# Nanobody variants against a Brachyspira HMA domain-containing protein

Target, an HMA domain-containing protein from Brachyspira: MKNVTIKIKGMGCQNCVKAVTEELSALDGVSKVNVSLENACAEVEYDESKVSTDKMLDTIKELEYEPSL

Starting nanobody, numbered sequentially along the chain: QVQLQESGGGLVQAGGSLRLSCAVSGSFYSLDDMGWYRQAPGKQREFVASIDDGGSTKYRDSVKGRFTISRDNAKNTVYLQMNSLKPEDTAVYYCNAILTLPGRSGDLYGYWGQGTQVTVSS

A model of the two together, with the target as the first chain:
């Protein structure tokens, strides 16, 4: 299991935080997610053999936010 | 610590019913969305149903009319009533909860249970 912090620009409300939390949580290999509106980031615990950070970034981009590591 | 504990899985004949439960315990402030996902061997985990804190529900199309999600906020528990079960419904079912923790306003946390096996035989 690894941990990553993903910075996310463009989240302006709790519904945005909810959407990112749900979509990241749904990725196979993700075990815990914390999305913070105040800190504009997502902290993710994941199995690196099942999911990559690139997949997480793509997921957030599909929601039309701007992720970075 | 926050824990999600699923129960109610098992083996059932096609056309049968099961009711899953997931209880949330530990140190949390409030529950937001709760839901169920499932994963069959060799497949990606997929959404089944969710219910928000106001009682609004969403379902995967393939389970609409057969599955009903509900929650008991006094017990911090979400339920999935599964009727007219098909062999295609065979999977490990996972509970998910979106919640807040004391003193962390603006943060949402996603937690998963360990899963409960549902097997539908033909």
């Amino acid at each position: 299991m690894k941990n990553v912090t993903i910075k996310i620009k463009g989240m302006g409300c709790q519904n945005c935080v909810k959407a990112v939390t749900e979509e990241l949580s749904a990725l196979d290999g993700v075990s815990k997610v914390n999305v913070s509106l105040e800190n504009a980031c997502a902290e993710v615990e994941y199995d690196e053999s099942k999911v990559s950070t690139d997949k997480m970034l793509d997921t957030i981009k599909e929601l039309e936010y701007e992720p970075s590591l | 610590q926050v824990q999600l504990q699923e129960s109610g899985g098992g083996l059932v004949q096609a056309g049968g019913s099961l009711r899953l439960s997931c209880a949330v315990s530990g140190s949390f402030y409030s529950l937001d969305d709760m839901g169920w996902y499932r994963q069959a061997p060799g497949k990606q985990r997929e959404f089944v149903a969710s219910i928000d804190d106001g009682g609004s529900t969403k379902y995967r199309d393939s389970v609409k009319g057969r599955f009903t999600i509900s929650r008991d906020n006094a017990k911090n528990t979400v339920y999935l009533q599964m009727n007219s079960l098909k062999p295609e419904d065979t999977a490990v079912y996972y509970c998910n909860a979106i919640l807040t923790l004391p003193g962390r306003s603006g943060d949402l946390y996603g937690y998963w249970g360990q899963g409960t096996q549902v097997t539908v035989s033909s």

All structures and binding outcomes here are predicted, and none has been measured.

## Gly106→Leu/Leu108→Thr

With these two CDR3 swaps, predicted affinity decreases relative to the starting design. Neither sequence settles into a reliable pose, so contacts cannot explain the drop. The starting design remains the incumbent, the best so far.

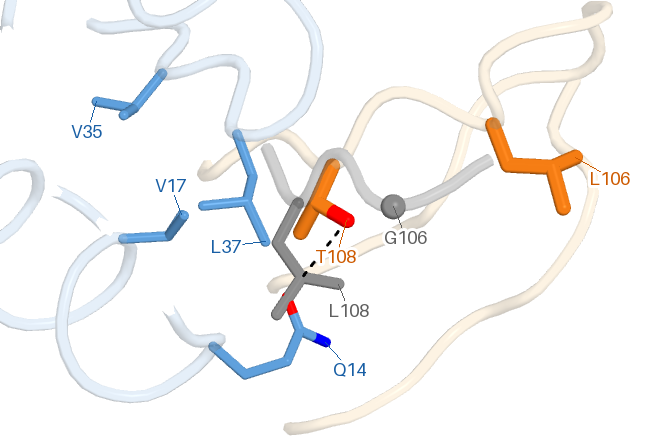
Gly106→Leu/Leu108→Thr near target Gln14, Val17, Val35 and Leu37, with the old binder laid onto the new pose (old side chains gray, new ones orange, target residues blue). These views use one predicted model apiece and draw its polar contacts as dashes; only those that persist from model to model count as bonds in the text.

## Gly106→Leu

Leucine at 106 alone leaves predicted affinity about level and is not kept. The pose is still uncertain, but the comparison suggests that the previous loss involved Thr108, alone or in combination.

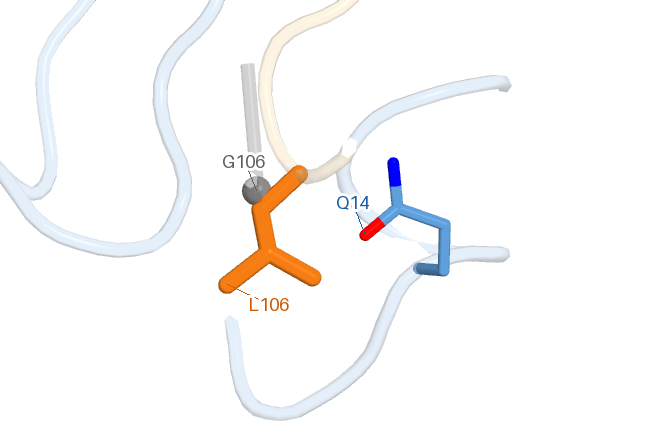
Gly106→Leu beside target Gln14.

## Gly110→Thr

Replacing CDR3 Gly110 with threonine makes little difference to the modelled interface. The variant gains a branched side chain but no dependable placement on the target, and the incumbent stands.

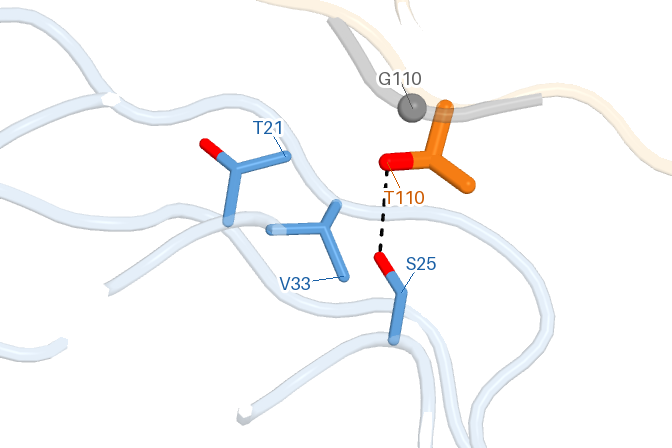
Gly110→Thr with target Thr21, Ser25 and Val33.

## Asp107→Ile

Predicted affinity decreases when CDR3 Asp107 becomes isoleucine. The swap trades a short, charged side chain for a hydrophobic one, though no trustworthy pose shows why that hurts. Aspartate stays.

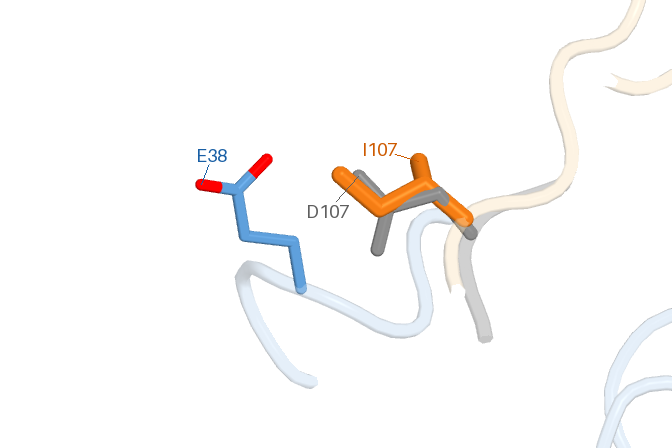
Asp107→Ile near target Glu38, with the old binder laid onto the new pose.

## Asp107→Leu

With leucine at 107, the modelled interface also deteriorates. The binding geometry remains unresolved, but moving the branch point farther from the backbone evidently does not make a large hydrophobic residue acceptable.

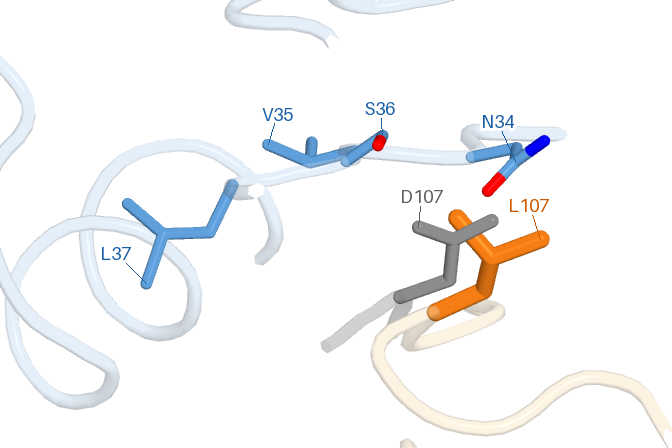
Asp107→Leu with target Asn34, Val35, Ser36 and Leu37.

## Ser105→Arg

Arginine in place of CDR3 Ser105 leaves predicted affinity essentially unchanged. The long, positive side chain brings no well-defined pose, and serine is retained.

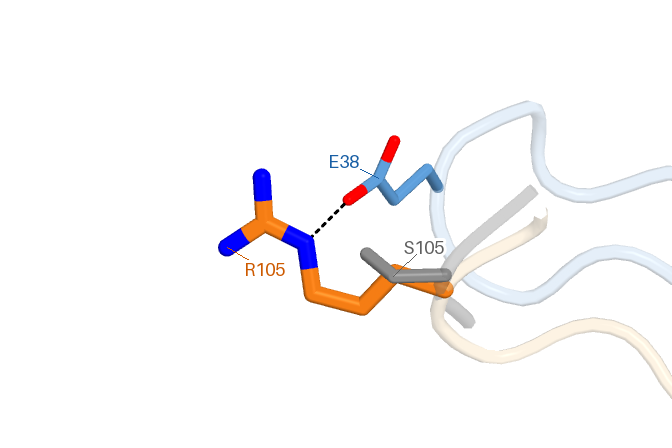
Ser105→Arg near target Glu38.

## Asp107→Glu

Lengthening Asp107 to glutamate decreases predicted affinity, again without a reliable pose. Because the charge is preserved, charge loss cannot account for every setback at 107, and size may matter. The starting design is still the incumbent.

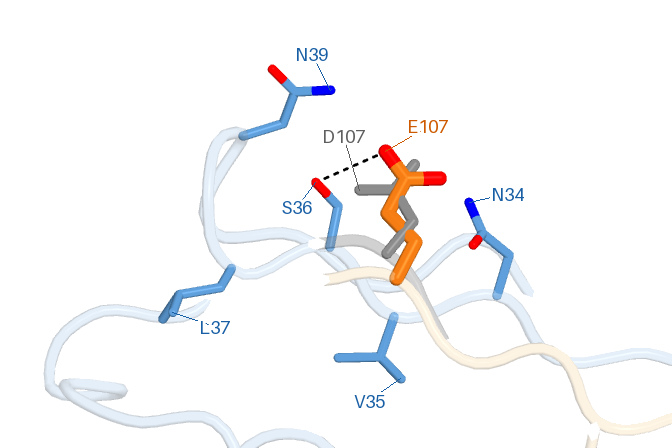
Asp107→Glu with target Asn34, Val35, Ser36, Leu37 and Asn39.

## Asp32→Phe/Leu108→Ser

The modelled interface holds about steady with phenylalanine at 32 in CDR1 and serine at 108 in CDR3. The pose stays uncertain, and the swaps could be individually neutral or could offset each other. Neither is carried forward.

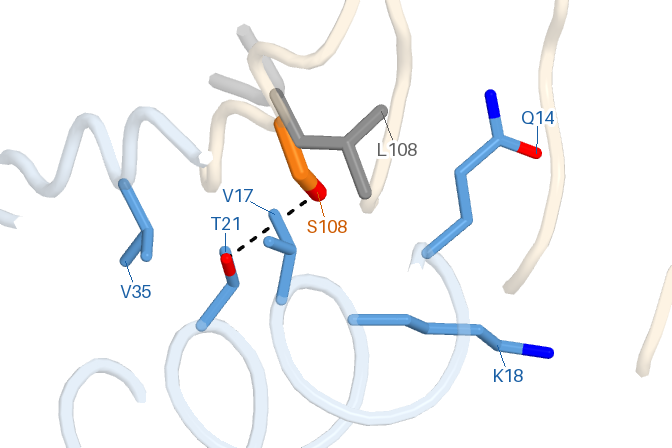
Leu108→Ser with target Gln14, Val17, Lys18, Thr21 and Val35.

## Asp33→Trp/Leu108→Phe

Aromatic residues at 33 in CDR1 and 108 in CDR3 increase predicted affinity, and this variant becomes the incumbent. A credible pose now emerges. Phe108 lies against Gln14, Val17, Lys18 and Thr21 of the target's helix, while its backbone hydrogen-bonds to target Asn34 and to the backbone of Val35 in the neighbouring strand. Trp33 only grazes target Glu22.

The ring at 108 plausibly fills a nonpolar patch between helix and strand, but the swaps arrive together, so neither can take sole credit.

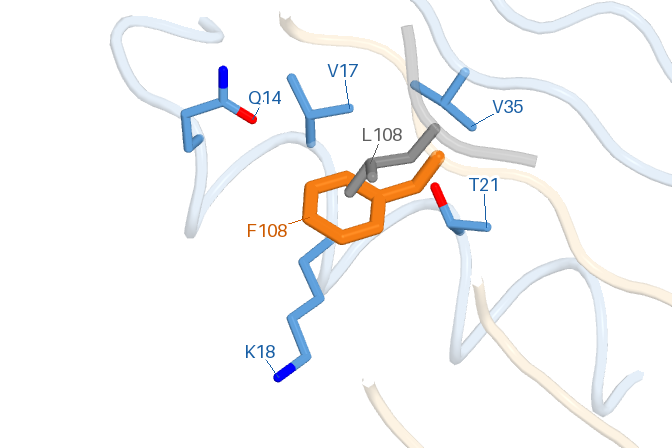
Leu108→Phe with target Gln14, Val17, Lys18, Thr21 and Val35.

## Gly106→Ser/Gly110→Arg

Replacing both glycines makes the modelled interface deteriorate sharply. In the incumbent, Gly106 and Gly110 form main-chain hydrogen bonds with the backbones of target Leu37 and Val33, respectively, holding CDR3 along the strand. The variant loses that defined pose. Added side chains may crowd the pairing or restrict the loop, although the responsible swap is not isolated. Both glycines stay.

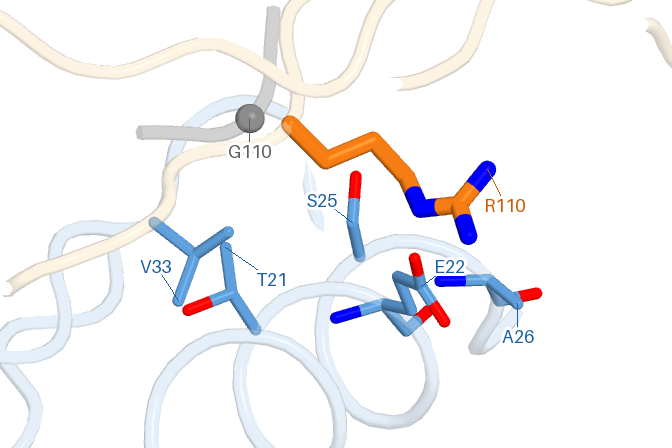
Gly110→Arg with target Thr21, Glu22, Ser25, Ala26 and Val33, the variant laid onto the earlier design's pose.

## Gly106→Leu

On the current incumbent, leucine at 106 decreases predicted affinity and is dropped. Leu106 rests against target Gln14 and Leu37, and binder Ser105 gains a backbone hydrogen bond to Gln14, but the main-chain bond from 106 to Leu37 disappears. That bond seems worth more than the new contacts. The same swap may have been neutral earlier because there was no settled pairing to disturb.

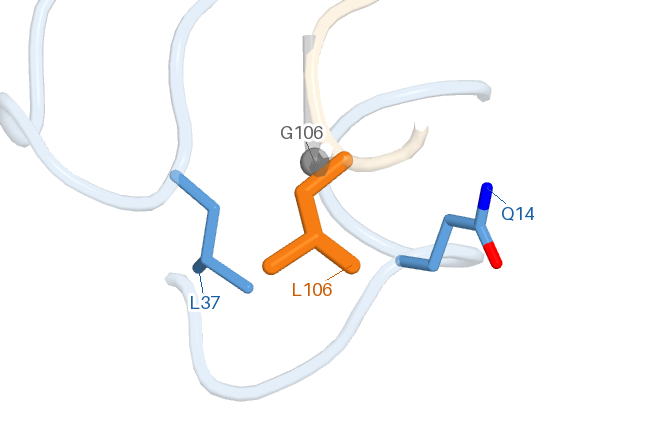
Gly106→Leu with target Gln14 and Leu37.

## Asn96→His

Predicted affinity decreases steeply with histidine at 96, at the base of CDR3. Asn96 hydrogen-bonds to Ser25 on the target's helix, whereas the variant has no reliable pose. The bulkier ring probably cannot reproduce the compact amide's geometry, and asparagine is kept.

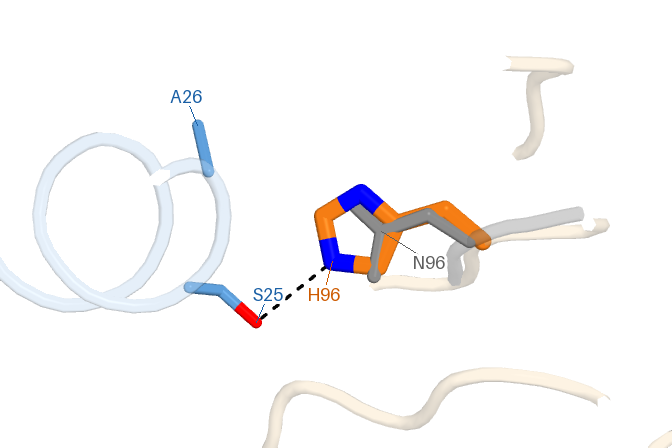
Asn96→His with target Ser25 and Ala26.

## Trp33→Ile

Isoleucine at 33 improves the modelled interface greatly, giving a new incumbent. Where tryptophan only brushed target Glu22, Ile33 nestles against both Lys18 and Glu22. Binder Asp32 gains a salt bridge with Lys18, and framework Tyr37 meets target Ala26, while framework Arg45 loses its hydrogen bond to the Ala26 backbone.

A compact hydrophobic residue likely suits the aliphatic stems of the target's lysine and glutamate, letting CDR1 sit closer to the helix.

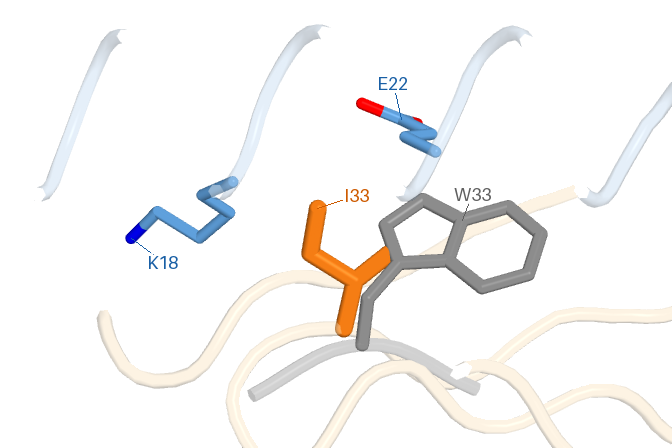
Trp33→Ile with target Lys18 and Glu22.

## Phe108→Thr

A large decrease in predicted affinity follows when Phe108 becomes threonine. Thr108 keeps the main-chain bond to target Val35, adds a backbone hydrogen bond to Asn34 and still touches Lys18 and Thr21, but it no longer packs against Gln14 or Val17. Backbone bonding apparently cannot replace the ring's coverage of the helix, so Phe108 stays.

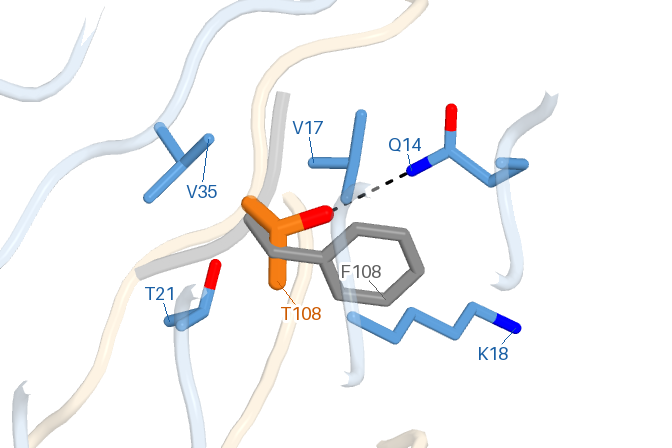
Phe108→Thr with target Gln14, Val17, Lys18, Thr21 and Val35.

## Asp107→Thr

With threonine at 107, predicted affinity increases and the variant takes over as incumbent. Asp107 touches and hydrogen-bonds to target Ser36. Thr107 gives up that bond but packs against both Asn34 and Ser36.

Small, polar and comfortable in extended backbones, threonine plausibly suits this polar face of the strand. Isoleucine, leucine and glutamate are all larger, which may explain their losses, though they were tried before the pose was defined.

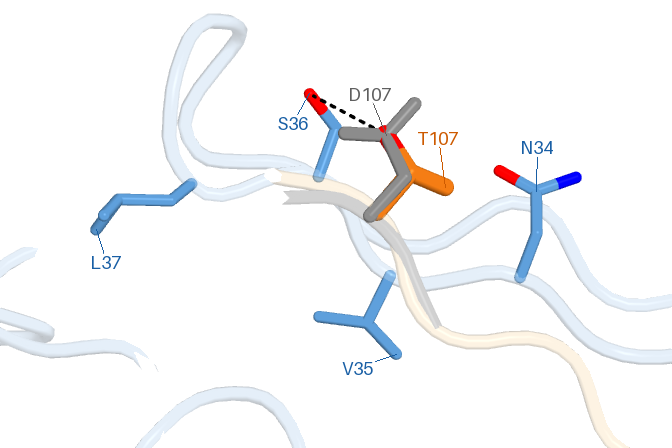
Asp107→Thr with target Asn34, Val35, Ser36 and Leu37.

## Tyr109→His

The modelled interface deteriorates badly when CDR3 Tyr109 becomes histidine. Both rings lie against target Asn34, so the contacts do not explain the loss. Tyrosine's larger surface may give better coverage or support the loop, and it is retained.

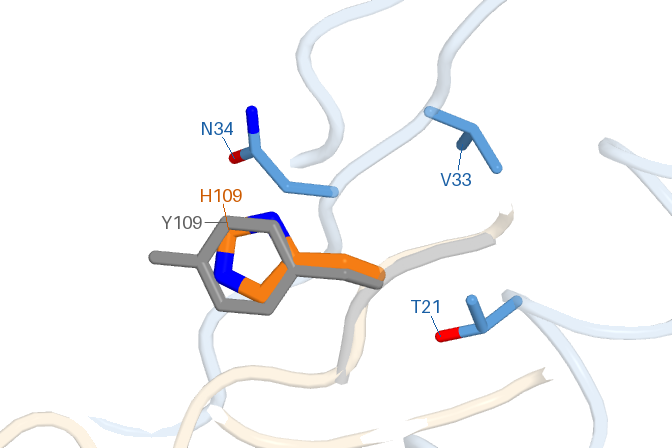
Tyr109→His with target Thr21, Val33 and Asn34.

## Ser105→Pro

Proline at 105 barely moves predicted affinity. The incumbent's Ser105 makes a backbone hydrogen bond to target Gln14, while Pro105 has no lasting contact with the target. That bond therefore appears dispensable, but the swap offers no gain and serine stays.

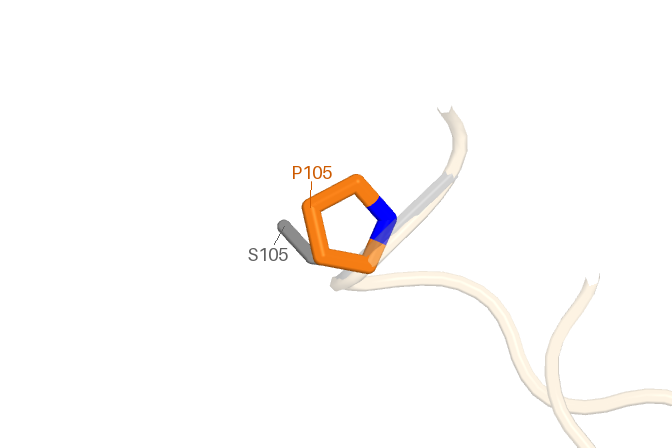
Ser105→Pro, with no target residue close enough to be drawn.

## The final design

The best design carries Asp33→Ile/Asp107→Thr/Leu108→Phe. Its predicted affinity is far higher than the starting design's, and its modelled pose is well defined.

Final sequence: QVQLQESGGGLVQAGGSLRLSCAVSGSFYSLDIMGWYRQAPGKQREFVASIDDGGSTKYRDSVKGRFTISRDNAKNTVYLQMNSLKPEDTAVYYCNAILTLPGRSGTFYGYWGQGTQVTVSS

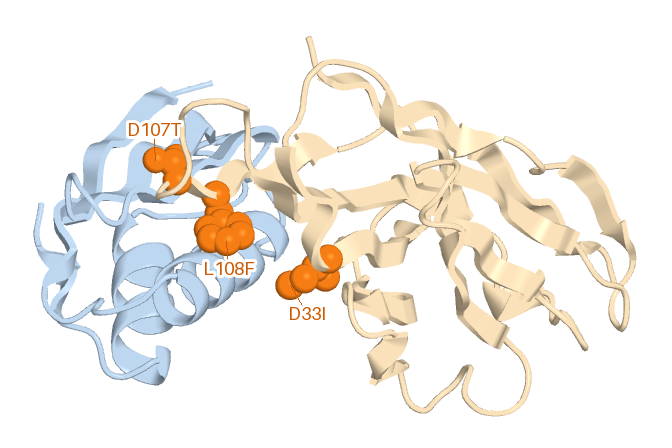
The whole final complex, with the target pale blue, the binder pale orange and side chains that differ from the start shown as orange spheres.

## What this target wants

The predictions favor a binder that pairs with the target's strand while covering the adjacent helix. Along the strand, binder Gly106, Phe108 and Gly110 bond backbone to backbone with target Leu37, Val35 and Val33. Between them, the models prefer a small polar threonine at 107 and tyrosine at 109, both against target Asn34.

On the helix, they favor an aromatic ring at binder 108 spanning target Gln14, Val17, Lys18 and Thr21, a compact hydrophobic residue at 33 against Lys18 and Glu22, and asparagine at 96 for Ser25. Binder Asp32 supplies a salt bridge to Lys18, and Ile98 packs against Thr21 and Glu22. The framework contributes too, through contacts not tested by any swap: Tyr37 meets target Ala26, Arg45 reaches Leu27 and Asp28, and Trp112 engages Ser25 and Ser31.

Binder position 105 appears tolerant. The predictions argue against tryptophan in place of Ile33, histidine at 96 or 109, larger side chains at 107, threonine at 108, and replacing Gly106, alone or with Gly110, once the strand pairing has formed.